The target is a DUF370 domain-containing protein from a Candidatus Fermentithermobacillaceae bacterium.

Target sequence: MAPWIPLDSGHVIHEGDIVAVIDWTQGKASRANRELVSYARAHGFLIEEGNDPKSLVLTRDKVFLLRASTRSIRKKMDRT

Starting nanobody, numbered sequentially along the chain: DVQLVESGGGLVQAGGSLRLSCAASGFTLGSYLMYWGRQAPGKGREWVSGIISRGGSTAYASSVKGRFTISRDNAKNTLYLQMNNLKPEDTALYYCVKVVLRADGSTLDAYAIEYWGQGTQVTVSS

Here is the predicted structure of the unmutated complex.
């Protein structure tokens, strides 16, 4: 069984594809993180869940802004 | 080492078609974000079209949507751009780009690393 993390947006993240899980509440103060999000949006590989996201998740092929906290995401990864 | 070699450019009349190829070596093309960009004389670089590696999803700049089609052939490790109904404003150096997403282990700043080909010239005459 593949360790998939389903998202509210209907997208699914495979744990093996995750590059980084970053706190967005603090991370949006970083110019680098804001610039990467802008880059991903402009290039069509940003997935954004609603308003007020809490986490920034990088995979090999996508950038996710998620409502779930980094703690919540890491907990889901550990369940498998 | 990562190498990207573009080909298929040339001189074509307006309304014509060309297919560009980007042969990749040193990595499995289907596992990474890839895009085509272009740079017209005296202008900045412009993103044209991208393909998302695993799902094969595609995206296009509004200026080319409906005329250009990005695709890949994983067996040949090659990215393509089919360009139809070409216009003089499509004249540019076209290049393919591999994108790798990373985060700094210390700062947790996120960033993209881009690997560029040298490009292939497309010239569209009226």
């Amino acid at each position: 069984m593949a360790p998939w993390i389903p998202l509210d947006s209907g997208h699914v993240i495979h744990e093996g594809d995750i590059v980084a899980v970053i706190d967005w509440t603090q991370g949006k103060a970083s110019r680098a993180n804001r610039e990467l999000v802008s880059y991903a949006r402009a290039h069509g590989f940003l997935i954004e869940e609603g308003n007020d996201p809490k986490s920034l998740v990088l995979t090999r092929d996508k950038v996710f802004l998620l409502r779930a906290s980094t703690r919540s995401i890491r907990k889901k990864m550990d369940r498998t | 080492d990562v190498q990207l070699v573009e080909s298929g450019g040339g001189l074509v009349q307006a309304g014509g078609s060309l297919r560009l190829s980007c042969a990749a070596s040193g990595f499995t093309l289907g596992s990474y974000l890839m895009y085509w960009g272009r740079q017209a004389p005296g202008k900045g670089r412009e993103w044209v079209s991208g393909i998302i590696s695993r799902g094969g999803s595609t995206a296009y700049a509004s200026s080319v949507k409906g005329r250009f089609t990005i695709s890949r052939d994983n067996a040949k490790n090659t990215l393509y751009l089919q360009m139809n109904n070409l216009k003089p404003e499509d004249t540019a150096l076209y290049y393919c780009v591999k994108v790798v997403l990373r985060a700094d282990g210390s700062t947790l700043d996120a960033y993209a690393i881009e690997y560029w080909g040298q490009g292939t010239q497309v010239t569209v005459s009226s």

All structures and binding effects here are model predictions, and experiments might show something different.

What do S53R in the binder's CDR2 and Y111P and A112V in CDR3 do to target engagement? S53 grazes target D61, Y111 grazes L36, and A112 rests against Y39.

Result: Probably much weaker engagement. The mutant finds no reliable pose, so the starting design remains the template. Proline may distort CDR3, though any of the swaps could be responsible.

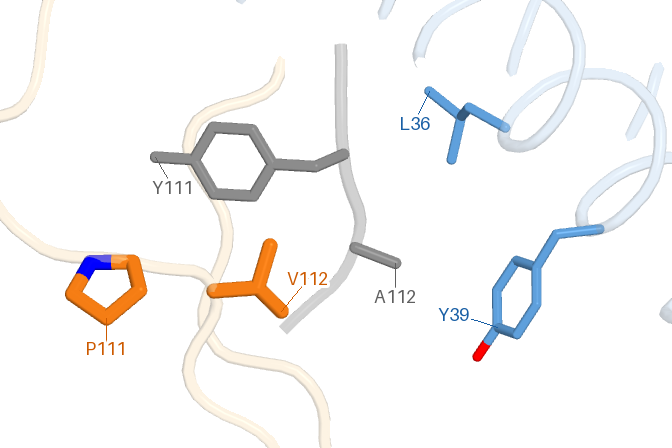
A112V and Y111P overlaid on the template's pose near target L36 and Y39, with old side chains gray, new ones orange and target residues blue. Throughout, dashed lines are the polar contacts of just the one model drawn; a bond that most other predictions lack is treated as absent in the text.

Do S53T, L101M and R102I strengthen, weaken or preserve binding? S53 grazes target D61, while in CDR3, L101 brushes V19, L36 and residues around R60, and R102 brushes V19 and L58.

Result: They weaken it, by this estimate. T53 hydrogen-bonds to target D61, M101 meets V63, and I102 stays peripheral. Binder A110 slips off target L36, which may outweigh the gains.

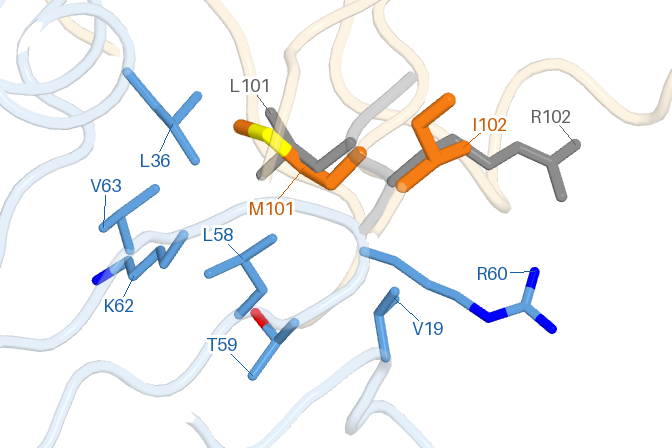
L101M and R102I with target V19, L36, L58 and V63.

Do the CDR3 swaps V99L and E114S improve, impair or maintain binding? Both original residues lean on the target's helical Y39, and E114 also hydrogen-bonds to it.

Result: They likely impair it. L99 lies against target F45, S114 makes no lasting contact, and binder Y35, A110 and A112 lose packing. A looser hold on the helix is a plausible cause.

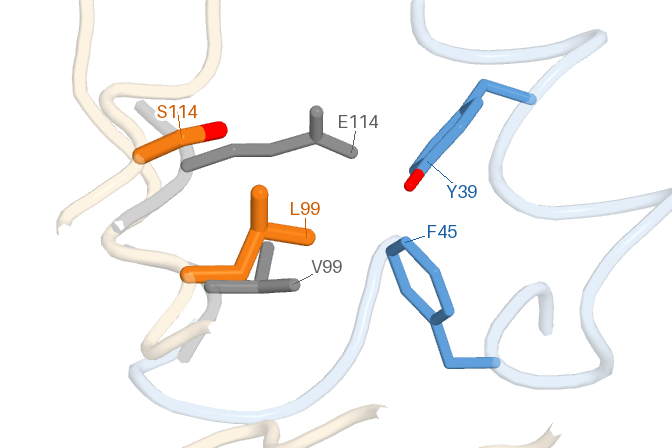
V99L and E114S with target Y39 and F45.

Is the mutant with L101W and D109L a stronger binder? L101 touches the target only lightly, while D109 in CDR3 hydrogen-bonds to target S30 and sits against A32.

Result: No, it is predicted to be far weaker. W101 fits against target L36, Y39, F45 and L58, among others, but L109 cannot keep the hydrogen bond. That loss, or strain from the bulky indole, may explain it.

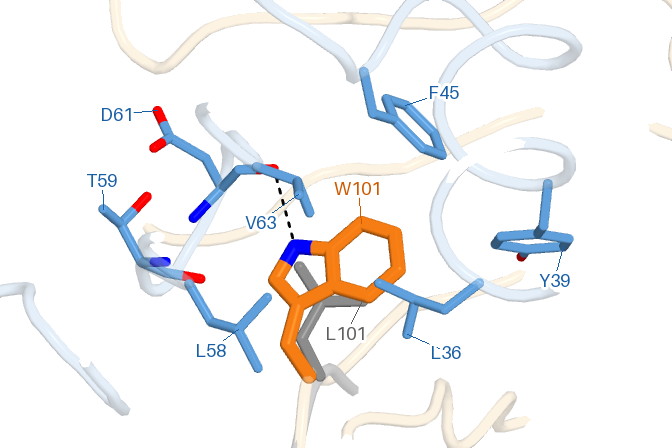
L101W with target L36, Y39, F45 and L58.

Is pairing R102F with A110I neutral for binding? R102 skims target V19 and L58. A110 in CDR3 nestles against L36 and L58 and makes a backbone hydrogen bond with N33.

Result: No, it is predicted to be detrimental. I110 keeps that bond and reaches target L56, while F102 remains marginal. These contacts do not explain the decline.

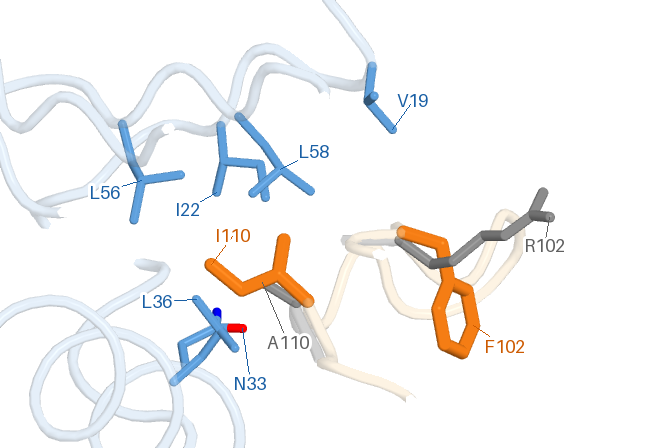
A110I and R102F with target V19, N33, L36, L56 and L58.

How do L33F, Y35W and L101F affect engagement? In CDR1, L33 lies against target F45 and D61, and Y35 against H43. L101 makes only glancing contacts.

Result: Probably much weaker engagement. F33 and W35 keep the same partners, and F101 meets target L36, Y39, F45 and V63. Enlarging all three side chains may crowd the interface, though the contacts show no clear fault.

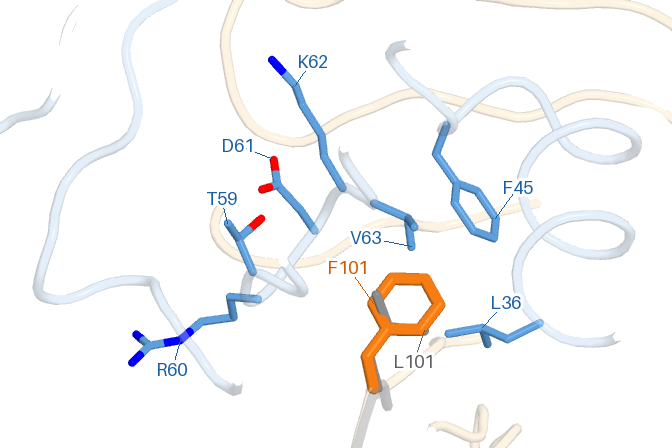
L101F with target L36, F45 and V63.

Would Y35S, R54Y and Y111D strengthen, weaken or preserve binding? Y35 rests on target H43, R54 in CDR2 forms a salt bridge with D17, and Y111 grazes L36.

Result: They weaken it, by this estimate. S35 and Y54 hold no lasting contact, and D111 still only grazes target L36. Losing both ring packing and a charge pair probably contributes.

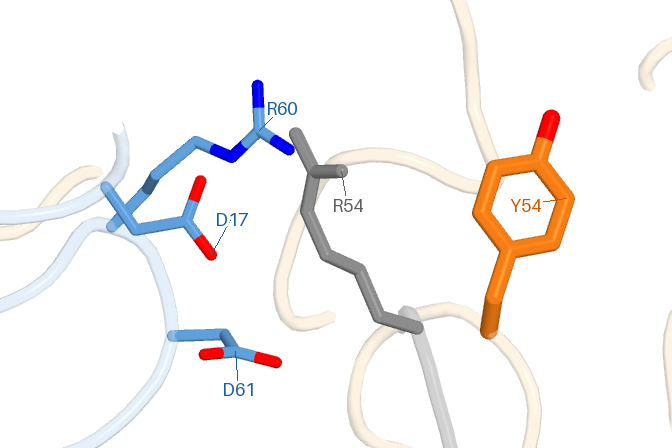
R54Y with target D17, R60 and D61.

Do L33E and Y111F improve, impair or maintain binding? L33 touches the target's loop residues F45 and D61, and Y111 is at the edge of L36.

Result: They likely impair it severely. F111 changes little, while E33 keeps target F45 but loses D61. A carboxylate probably suits neither the nonpolar ring nor the nearby acid.

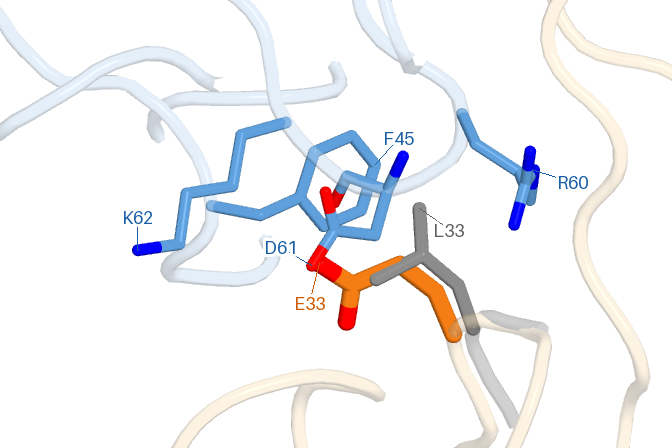
L33E with target F45 and D61.

Is the mutant with I52T, S57E and A110L a stronger binder? In CDR2, I52 contacts target F45, D61 and K62, while S57 has no regular partner. A110 sits by N33, L36 and L58.

Result: Yes, it is predicted to be stronger, and it becomes the template. T52 retains target D61, and E57 forms a salt bridge with K62. L110 keeps alanine's contacts and extends to I22 and L56, apparently filling a hydrophobic patch between helix and strands. Isoleucine reached similar residues in a weaker mutant, so the credit cannot go to filling alone.

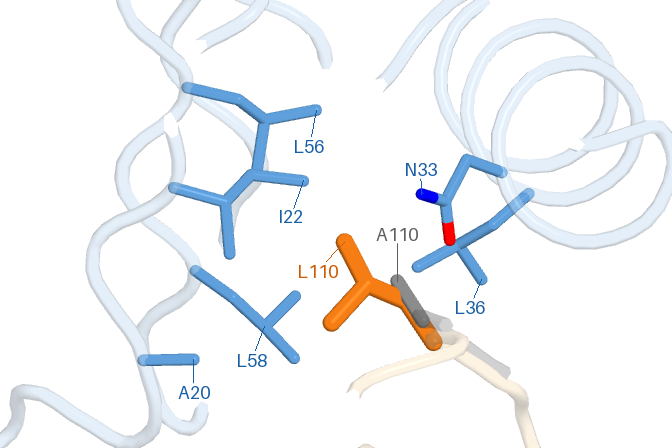
A110L with target I22, N33, L36, L56 and L58.

Is adding G55F and A103V neutral for binding? G55 in CDR2 makes no lasting contact, and A103 in CDR3 brushes target V19 and A20.

Result: No, it is predicted to be beneficial, and both swaps join the template. F55 lies against the target's strand residues W4 and V12, V103 meets A20, and binder S53 settles onto target D61. Covering more nonpolar surface is the likely advantage.

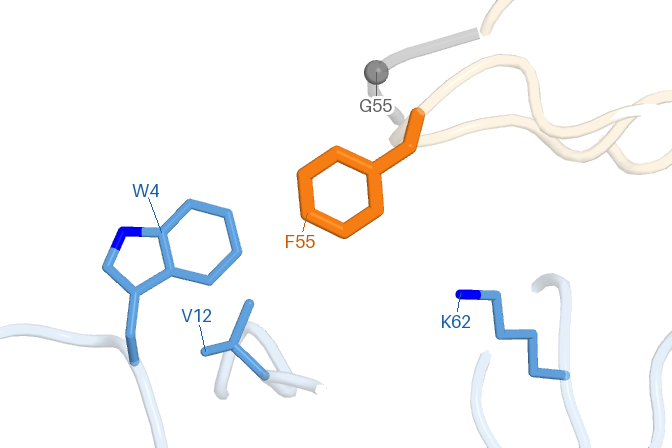
G55F with target W4, V12 and K62.

What happens to engagement with Y35W, L101S and R102K? Y35 rests on target H43, L101 now lies against F45, L58 and D61, and R102 skims V19 and L58.

Result: Probably much weaker engagement, with no dependable pose. Serine may leave a hydrophobic gap, and tryptophan at 35 again appears in a poor mutant, but neither is tested alone.

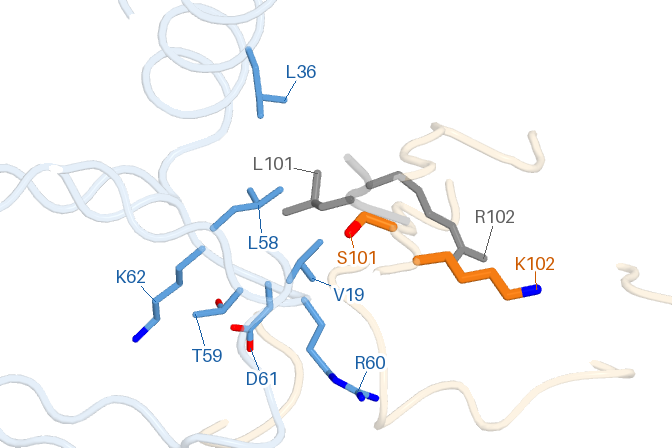
L101S and R102K overlaid on the template's pose near target V19, L58 and D61.

Do T52K and L101D strengthen, weaken or preserve binding? Both original residues touch target D61, and L101 also covers F45 and L58.

Result: They weaken it greatly, by this estimate, and no convincing pose emerges. Aspartate would bury a charge among hydrophobic groups and beside another acid, which is probably costly. The long lysine may also fit poorly.

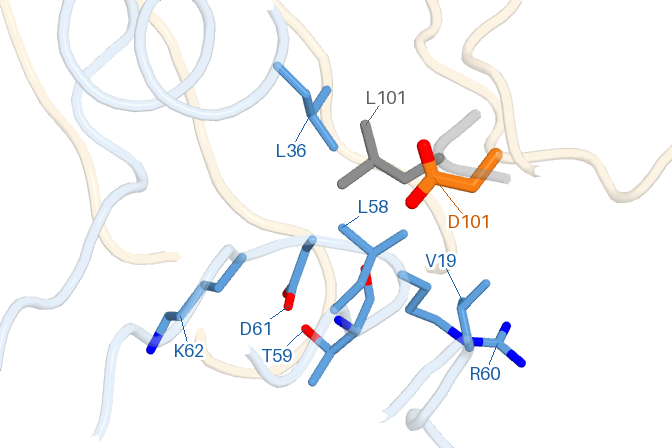
L101D overlaid on the template's pose near target L58 and D61.

Do L33Y, R102Y and I113K improve, impair or maintain binding? L33 lies against target F45 and D61, R102 skims V19 and L58, and I113 in CDR3 has no regular partner.

Result: They likely improve it, and all three enter the template. Y33 keeps leucine's partners, adds target H43 and hydrogen-bonds to its backbone, something phenylalanine's ring cannot offer. Y102 and K113 make little or no contact, so Y33 is the most plausible contributor. The gain comes even though binder V103 leaves target A20 and binder E57 nears the like-charged D61.

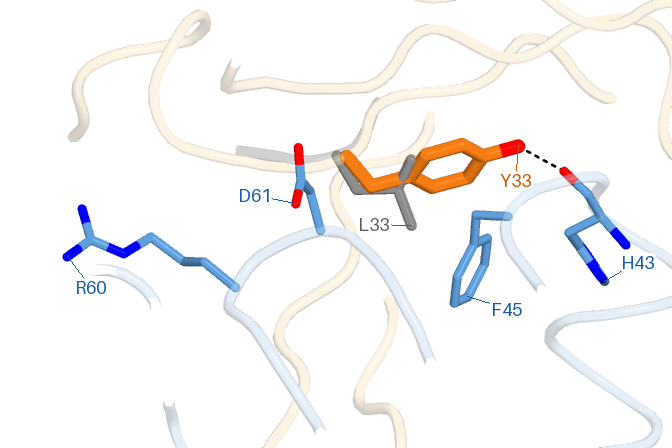
L33Y with target H43, F45 and D61.

Is the mutant with Y35D and S53D a stronger binder? Y35 rests on target H43, and S53 now hydrogen-bonds to D61.

Result: No, it is predicted to be far weaker. D35 hydrogen-bonds to target H43 but gives up the ring packing. D53 gains a salt bridge with R60 while sitting close to D17 and D61, so repulsion may outweigh the new pairing.

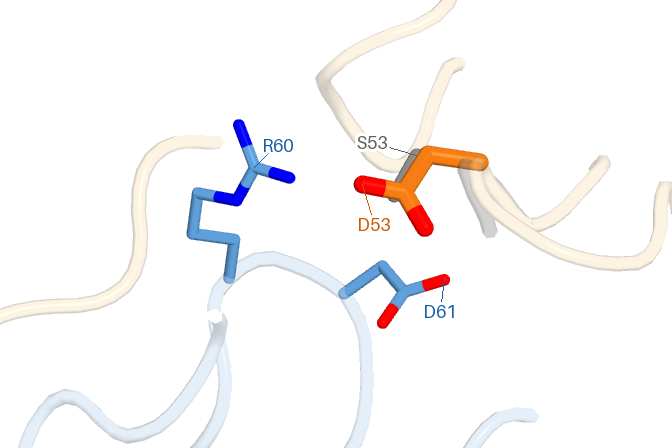
S53D with target R60 and D61.

Is combining Y33L with R54Y neutral for binding? Y33 holds target H43, F45 and D61. R54 pairs with D17, lies along W4 and H14, and makes a backbone hydrogen bond with D61.

Result: No, it is predicted to be detrimental. L33 loses target H43, Y54 merely rests against D17, and binder F55 leaves target V12. The missing polar bonds probably matter, though their shares cannot be separated.

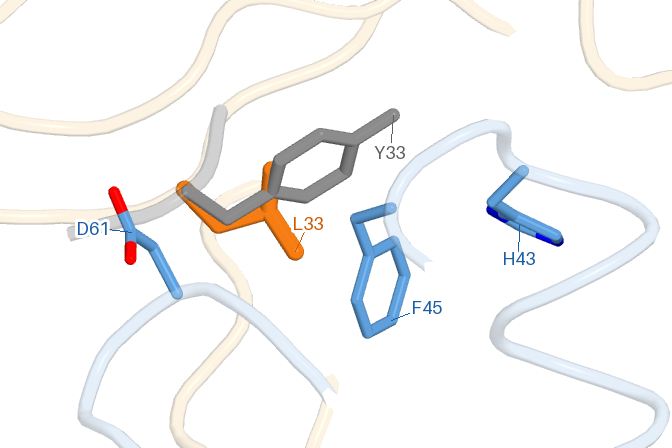
Y33L with target H43, F45 and D61.

How does engagement respond to S53N, V99D and L110I? S53 hydrogen-bonds to target D61, V99 now only grazes Y39, and L110 fills the patch around I22, L36, L56 and L58.

Result: Probably much weaker engagement, without a trustworthy pose. A charge at 99 may be poorly accommodated, and isoleucine's branching near the backbone may suit 110 less well than leucine.

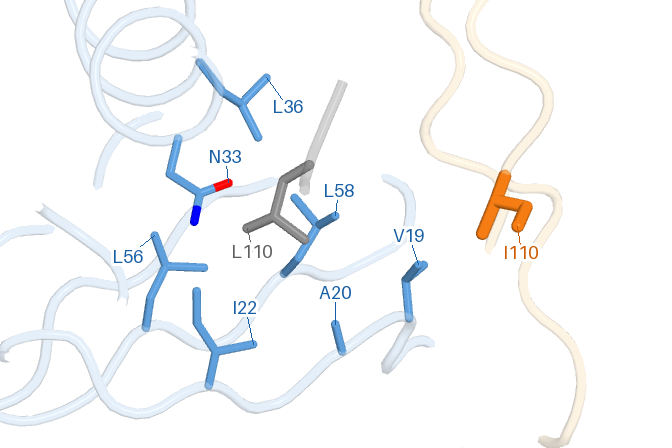
L110I overlaid on the template's pose near target I22, L36, L56 and L58.

Would Y33D, D109I and E114L strengthen, weaken or preserve binding? The original residues hydrogen-bond to the target's H43 backbone, S30 and Y39, respectively.

Result: They weaken it greatly, by this estimate, leaving no reliable pose. The swaps probably break all these bonds, and D33 would bring another acid near target D61.

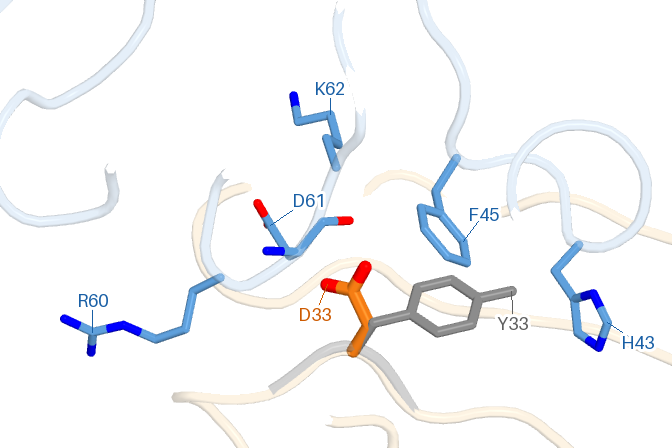
Y33D overlaid on the template's pose near target H43, F45 and D61.

The best design carries L33Y, I52T, G55F, S57E, R102Y, A103V, A110L and I113K. It is predicted to bind far better than the start, with a confidently modelled interface.

Final sequence: DVQLVESGGGLVQAGGSLRLSCAASGFTLGSYYMYWGRQAPGKGREWVSGITSRFGETAYASSVKGRFTISRDNAKNTLYLQMNNLKPEDTALYYCVKVVLYVDGSTLDLYAKEYWGQGTQVTVSS

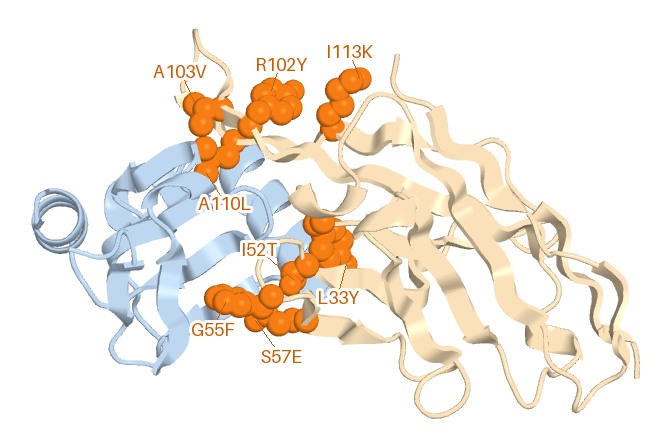
The final complex, with the target pale blue, the binder pale orange and side chains that differ from the start as orange spheres.

The predictions favor a binder that covers this target's hydrophobic patches and keeps polar bonds around them. In CDR3, that means leucine at 110 against target I22, L36, L56 and L58, leucine at 101 against F45 and L58, and hydrogen-bonding side chains at 109 and 114 for S30 and Y39. In CDR1, tyrosines at 33 and 35 hold target H43 alongside framework W47. CDR2 does best with small polar residues at 52 and 53 beside target D61, arginine at 54 for D17, an aromatic ring at 55 for W4 and V12, and glutamate at 57 for K62.

The predictions disfavor acids at binder positions 33, 35, 53, 99 and 101, large aromatics at 101, and nonpolar replacements for D109. Since every mutant combines swaps, these preferences are inferences about individual positions.